Client: My target is a helix-turn-helix domain-containing protein from Streptomyces: MSREDENSENEERTVEQLIAEAEALRKRPSAPAEDLPTPEERKRVRKAYGLTQDGLAKLLKVHRITVSAWERGQYDPTGKSRDDYLVLFAHMKKEIGEEGAEA

The starting antibody Fv is: VH: QVQLVQSGAEVKKPGASVKVSCKVSGYPFNGLYIHWVRQAPGKGLEWMGGFIPVLNIPIYAQKFQGRVTMTEDTSTDTAYMELSSLRSEDTAVYYCATEDVKPTDDGREDPWGRGTLVTVSS VL: QSALTQPPSASGSPGQSVTISCTGTSSDVEDYNYVSWYQQHPGKAPKLMIYEDSKRASGVPDRFSGSKSGNTASLTVSGLQAEDEADYYCSSSDENTDETVFGTGTKVTVL

Where do they meet?

Consultant: Mainly along the target's Q53 to Y75. Binder residues carry H: or L: for the heavy or light chain, numbered sequentially along each; target residues have no prefix. The structures and outcomes are all predictions, with no measured affinities behind them.

H:Y33 rests against H63 and I65, H:I52 and H:I59 also touch I65, and H:E99 hydrogen-bonds to H63. L:N33 and L:Y34 meet D54, while acidic light-chain residues pair with K43, R46, K58 and R72. Each step modifies the best design so far, the incumbent, and is compared with it.

Client: What does H:P53M do?

Consultant: It is predicted to be neutral, so the starting design stays. The CDR-H2 proline only grazes H63 and I65, and methionine finds no lasting contact. The pose shifts, with L:D98 trading K43 and Q53 for R64 and I65, to no net advantage.

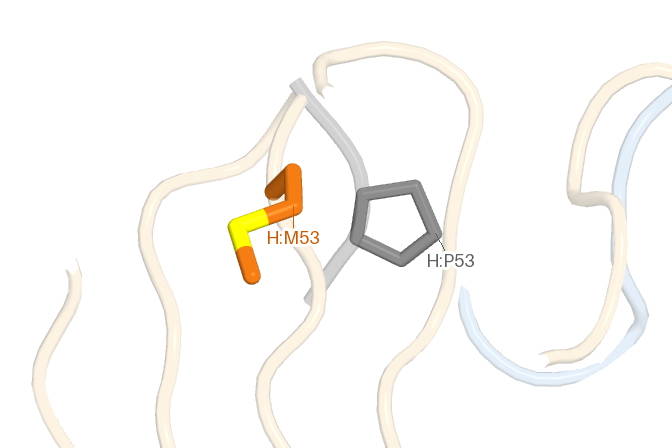
H:P53M, with no target residue near enough to draw; close-ups show the old side chain in gray, the new in orange and target residues in blue. Only one of the repeated predictions is pictured each time, with dashes for its possible hydrogen bonds; a bond that most other predictions lack is treated as absent in the text.

Client: And L:Y34K?

Consultant: That ranks lower and is dropped. In CDR-L1, the tyrosine lies against D54 and hydrogen-bonds to it through its own backbone. Lysine might seem a natural partner for aspartate, but the variant has no reliable pose. Losing the ring's packing is one possible cause.

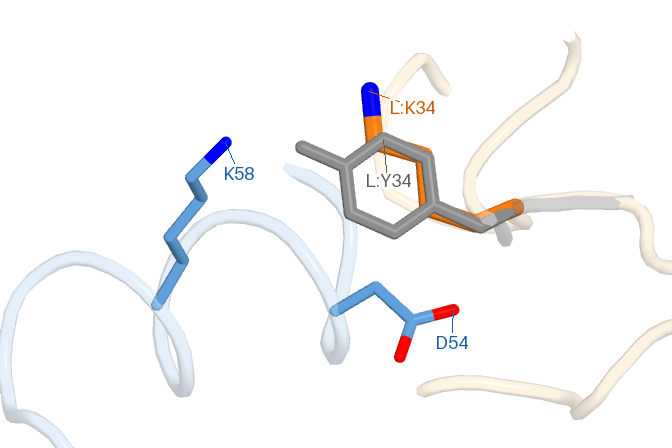
L:Y34K beside target D54 and K58.

Client: What about L:T100N?

Consultant: The ranking is essentially unchanged, and the substitution is not kept. Threonine in CDR-L3 brushes R64, whereas asparagine hydrogen-bonds to it. The new bond may merely repay the cost of taking polar groups out of water.

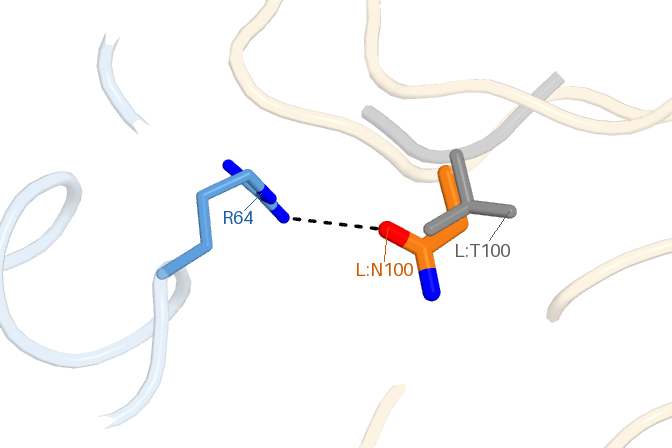
L:T100N with target R64.

Client: How does H:P53T + H:K102Y fare?

Consultant: It is a predicted gain and becomes the incumbent. H:T53 gives up the proline's faint contacts. In CDR-H3, the lysine has no steady partner, but its tyrosine replacement settles against V62, a nonpolar surface suited to a ring. As the pose shifts, H:P103 also reaches V62, H:V101 forms a backbone-to-backbone hydrogen bond with H63, and the light chain loses some hydrogen bonds while gaining one to R72. Closer CDR-H3 packing plausibly helps, though neither substitution can take the credit alone.

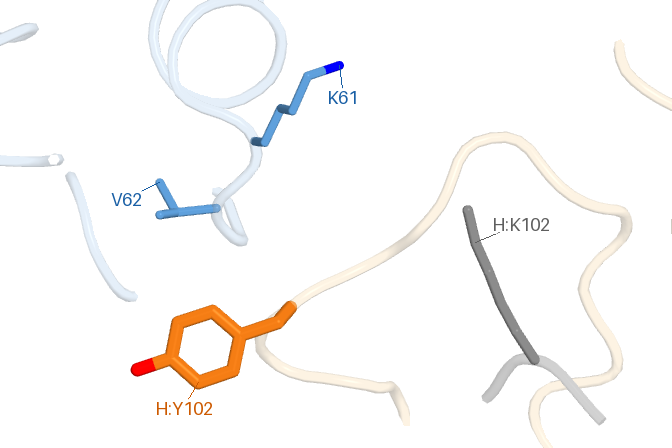
H:K102Y with target K61 and V62.

Client: From there, what does H:P103D do?

Consultant: It is predicted to bind more weakly, so the proline stays. Its ring sits against V62, while aspartate holds no steady contact. A charged group is a poor match for valine, and the loop may also miss proline's rigidity.

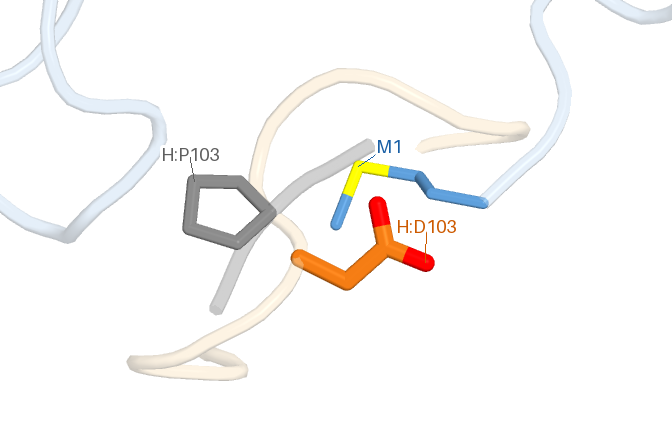
H:P103D with target M1.

Client: And H:P103H + L:Y34Q?

Consultant: A large predicted loss, leaving the incumbent in place. The pair replaces both the proline on V62 and the tyrosine on D54. No dependable pose emerges, so I cannot say what the new side chains do or divide the loss between them.

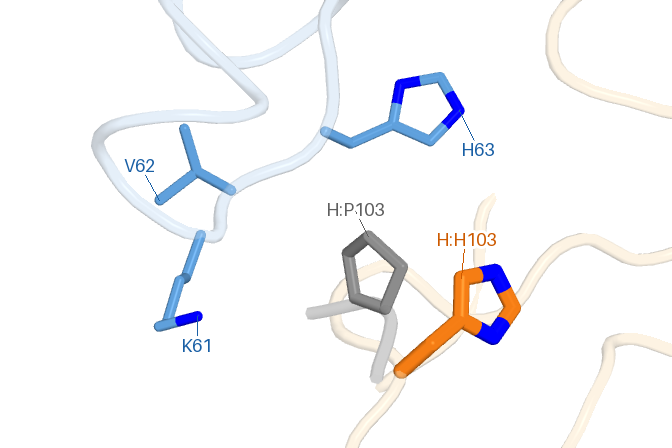
H:P103H with target K61, V62 and H63.

Client: What happens with H:Y33F + L:Y34I?

Consultant: It ranks far lower and is set aside. The CDR-H1 tyrosine against H63 and I65 loses only its hydroxyl, while the one against D54 gives way to a branched aliphatic side chain. The complex is too uncertain to read. Since L:Y34 changes too, this does not show that the H:Y33 hydroxyl is needed.

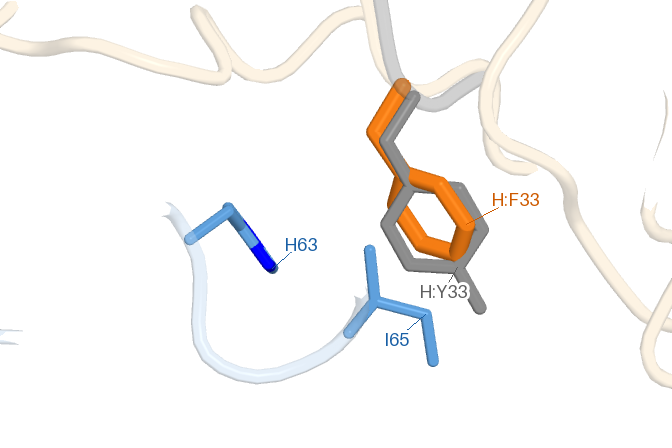
H:Y33F with target H63 and I65.

Client: How about L:Y34R + L:D98L?

Consultant: That is predicted to be strongly deleterious and is discarded. In the incumbent, L:D98 of CDR-L3 forms salt bridges with R64 and R72, hydrogen-bonds to S68 and touches I65. Leucine's side chain cannot supply those polar interactions. However, the tyrosine on D54 goes too, and without a trustworthy pose the cause remains an inference.

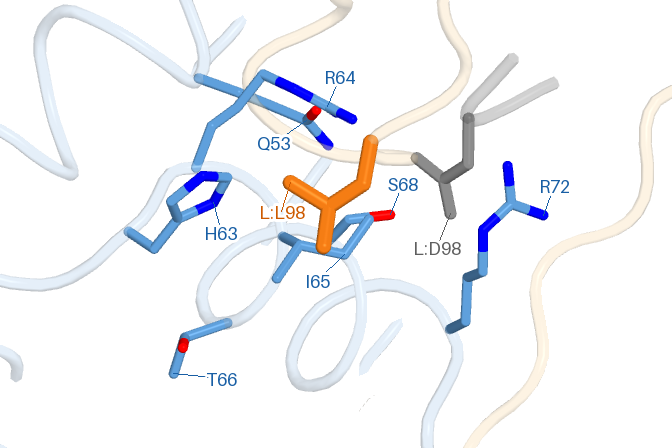
L:D98L among target residues including R64, I65, S68 and R72.

Client: What does H:I52F give?

Consultant: It is predicted to bind more tightly and is carried forward. Isoleucine in CDR-H2 touches only I65; phenylalanine spans H63 as well. The pose adjusts, and the H:L55 backbone bonds to Y75. H:V101 swaps its hydrogen bond with H63 for packing, H:I57 leaves Q74 and H:Y102 leaves V62. Broader aromatic coverage of H63 and I65 seems to outweigh those losses.

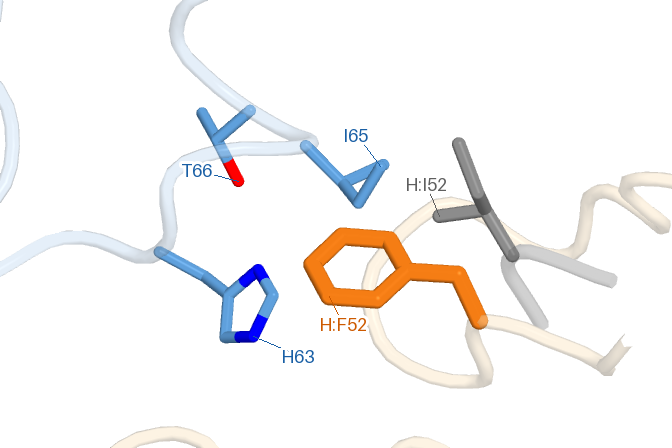
H:I52F with target H63, I65 and T66.

Client: And H:D100P + L:Y32L?

Consultant: This step ranks higher, giving a new incumbent. In CDR-H3, an aspartate without a steady partner becomes a proline that skims H63. In CDR-L1, leucine grazes T52 just as tyrosine does. The clearer changes come elsewhere as the pose shifts: H:N30 hydrogen-bonds to E23, H:Y102 meets the target's L18, and L:N33 regains a bond to the D54 backbone. The benefit may be indirect, through loop shape, and cannot be assigned to either substitution.

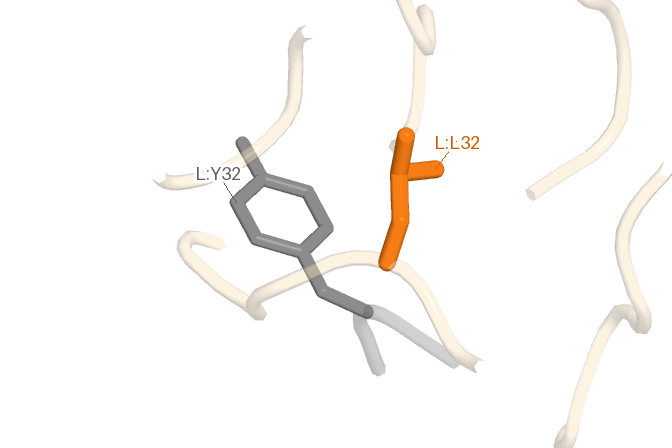
L:Y32L, with no target residue close enough to show.

Client: What about L:D28S?

Consultant: No appreciable change is predicted, and the incumbent stands. Neither residue at this CDR-L1 position engages the target steadily, so the charge appears to matter little.

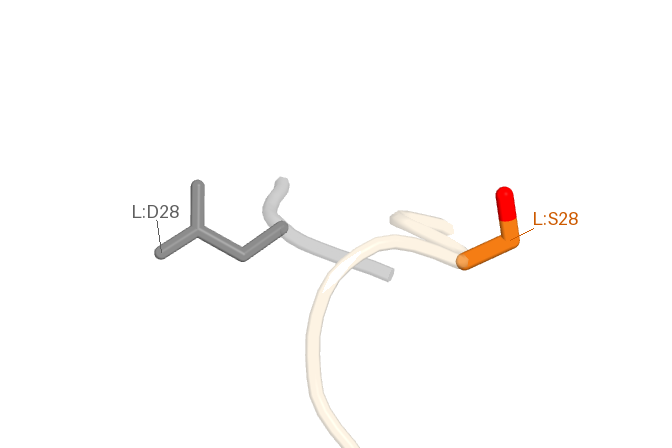
L:D28S, with no target residue within drawing range.

Client: How does L:N33I compare?

Consultant: It is predicted to bind much more weakly and is rejected. Asparagine lies against D54 and hydrogen-bonds to the backbone of Q53 and D54. Isoleucine's side chain cannot make those bonds and touches R64 instead. L:Y34 also loses its bond to D54, H:Y33 leaves I65 and H:V101 leaves H63, suggesting that the asparagine helps seat both chains.

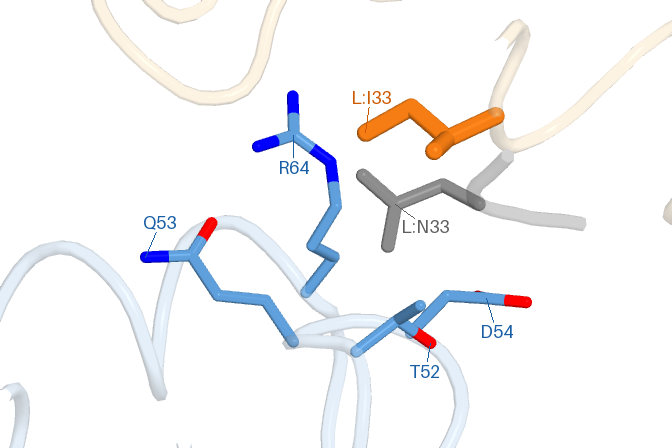
L:N33I with target T52, Q53, D54 and R64.

Client: And H:Y33K?

Consultant: The predicted loss is large, so tyrosine remains. Its ring covers H63 and I65, whereas lysine finds no stable partner. The shifted pose adds a salt bridge from L:E95 to K43 but loses the heavy-chain contacts with target L18 and E23. A flexible, charged side chain seems a poor replacement for that flat packing surface.

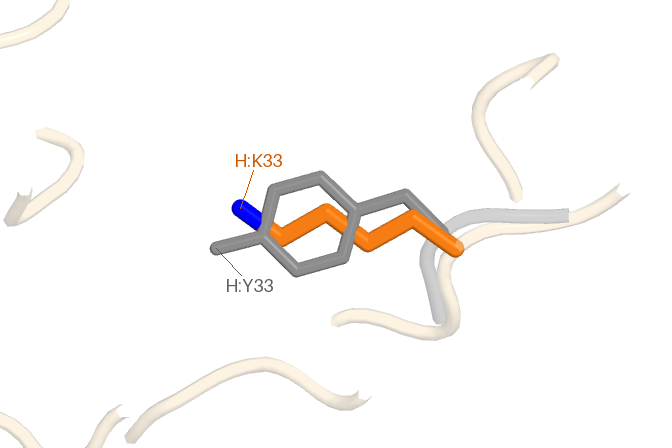
H:Y33K, with no target residue near enough to appear.

Client: What does L:D31Q change?

Consultant: It ranks about level and is not adopted. The CDR-L1 aspartate lightly touches T52; glutamine hydrogen-bonds to the G50 backbone. Meanwhile H:V101 loses its packing against H63, so the effects may cancel or simply be small.

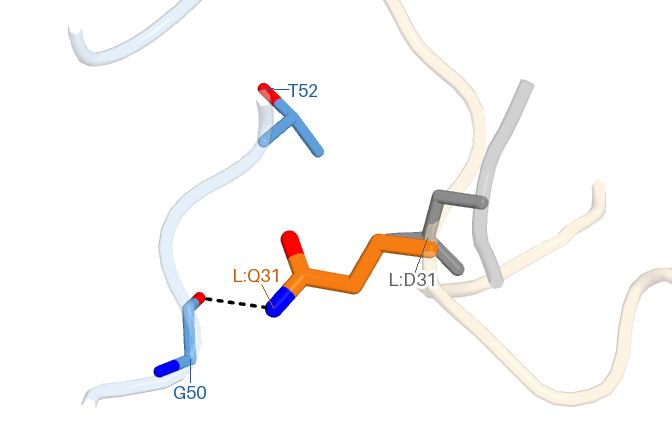
L:D31Q with target G50 and T52.

Client: What about H:P58R?

Consultant: It is predicted to be beneficial and joins the incumbent. Neither proline nor arginine at this CDR-H2 position has a steady target contact at this stage. Elsewhere, H:I57 gains packing against Y75 and H:P103 against V62, while H:I59 leaves I65 and H:V101 leaves H63. Removing proline may let the loop resettle, but the contacts do not clearly explain the gain.

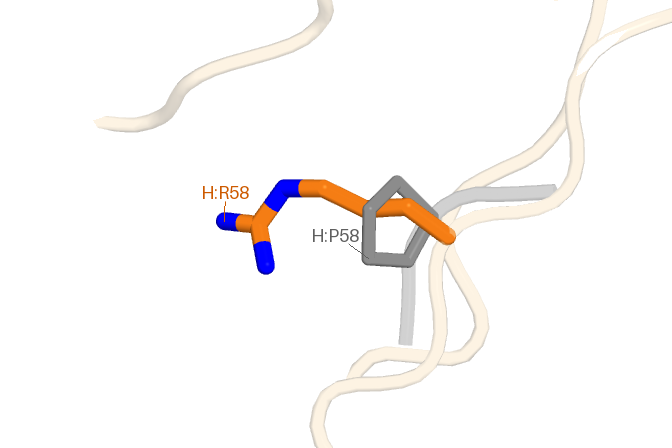
H:P58R, with no target residue close enough to draw.

Client: How does H:I57S + L:Y34R do?

Consultant: It ranks far below the incumbent and is dropped. Serine loses the isoleucine's contact with Y75, while arginine keeps the tyrosine's backbone bond and packing with D54. H:I59 regains I65, but H:L55 leaves T66, H:P103 leaves V62 and L:N33 loses its bond to Q53. Lost hydrophobic packing and a disturbed CDR-L1 could both contribute.

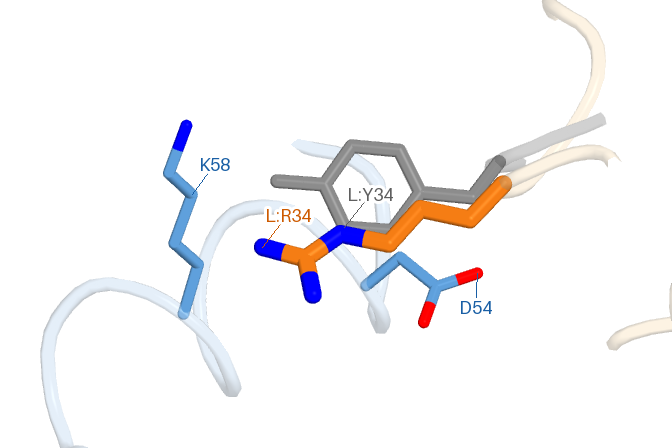
L:Y34R with target D54 and K58.

Client: And H:Y33N + L:D98I?

Consultant: Much weaker binding is predicted, so neither is kept. Asparagine hydrogen-bonds to H63 but gives up the ring's packing against H63 and I65. Isoleucine touches R72, without the aspartate's salt bridges or its bond to S68. H:P103 also leaves K61 and V62, and H:L55 loses its bond to Y75. Each substitution looks chemically mismatched, though their effects are not separated.

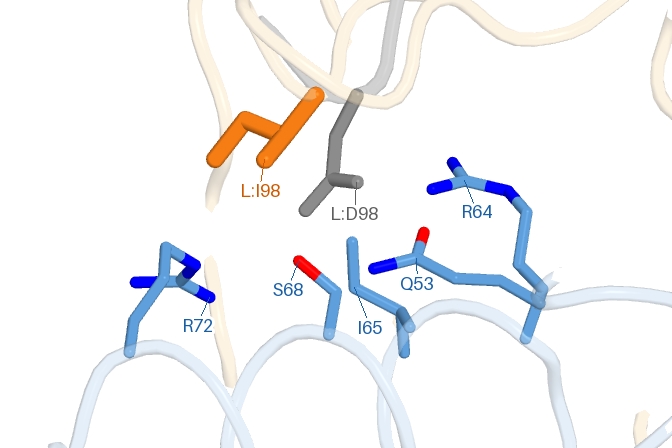
L:D98I with target Q53, R64, I65, S68 and R72.

Client: Which design is best overall?

Consultant: The one carrying H:I52F + H:P53T + H:P58R + H:D100P + H:K102Y + L:Y32L. It ranks far higher than the start, and its interface is confidently predicted. Its sequence is: VH: QVQLVQSGAEVKKPGASVKVSCKVSGYPFNGLYIHWVRQAPGKGLEWMGGFFTVLNIRIYAQKFQGRVTMTEDTSTDTAYMELSSLRSEDTAVYYCATEPVYPTDDGREDPWGRGTLVTVSS VL: QSALTQPPSASGSPGQSVTISCTGTSSDVEDLNYVSWYQQHPGKAPKLMIYEDSKRASGVPDRFSGSKSGNTASLTVSGLQAEDEADYYCSSSDENTDETVFGTGTKVTVL

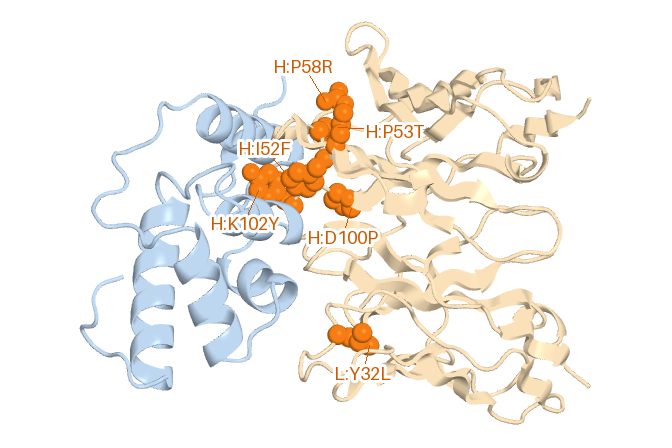
The whole final complex, with the target pale blue, the binder pale orange and side chains that differ from the start as orange spheres.

Client: What does this target want from a binder?

Consultant: The predictions favor aromatic and nonpolar packing from the heavy chain. H:Y33 and H:F52 cover H63 and I65, H:P103 sits against K61 and V62, and H:L55 and H:I57 meet Y75. H:Y102, introduced as part of a pair, ends up on the helix bearing target L18 and A22.

From the light chain they favor well-placed polar groups: asparagine at L:N33 for the Q53 and D54 backbone, and probably an acid at L:D98 for R64, S68 and R72, although that position changes only in pairs. Tyrosine is preferred at L:Y34, beside D54, since every variant replacing it ranks lower, alone or in combination.

They argue against putting charge in place of the packing at H:Y33 or H:P103, or hydrophobic side chains in place of those polar anchors. An extra hydrogen bond from a marginal position brings no predicted gain here, whereas a loop substitution without direct contact, such as H:P58R, can help, perhaps by changing how its neighbors sit.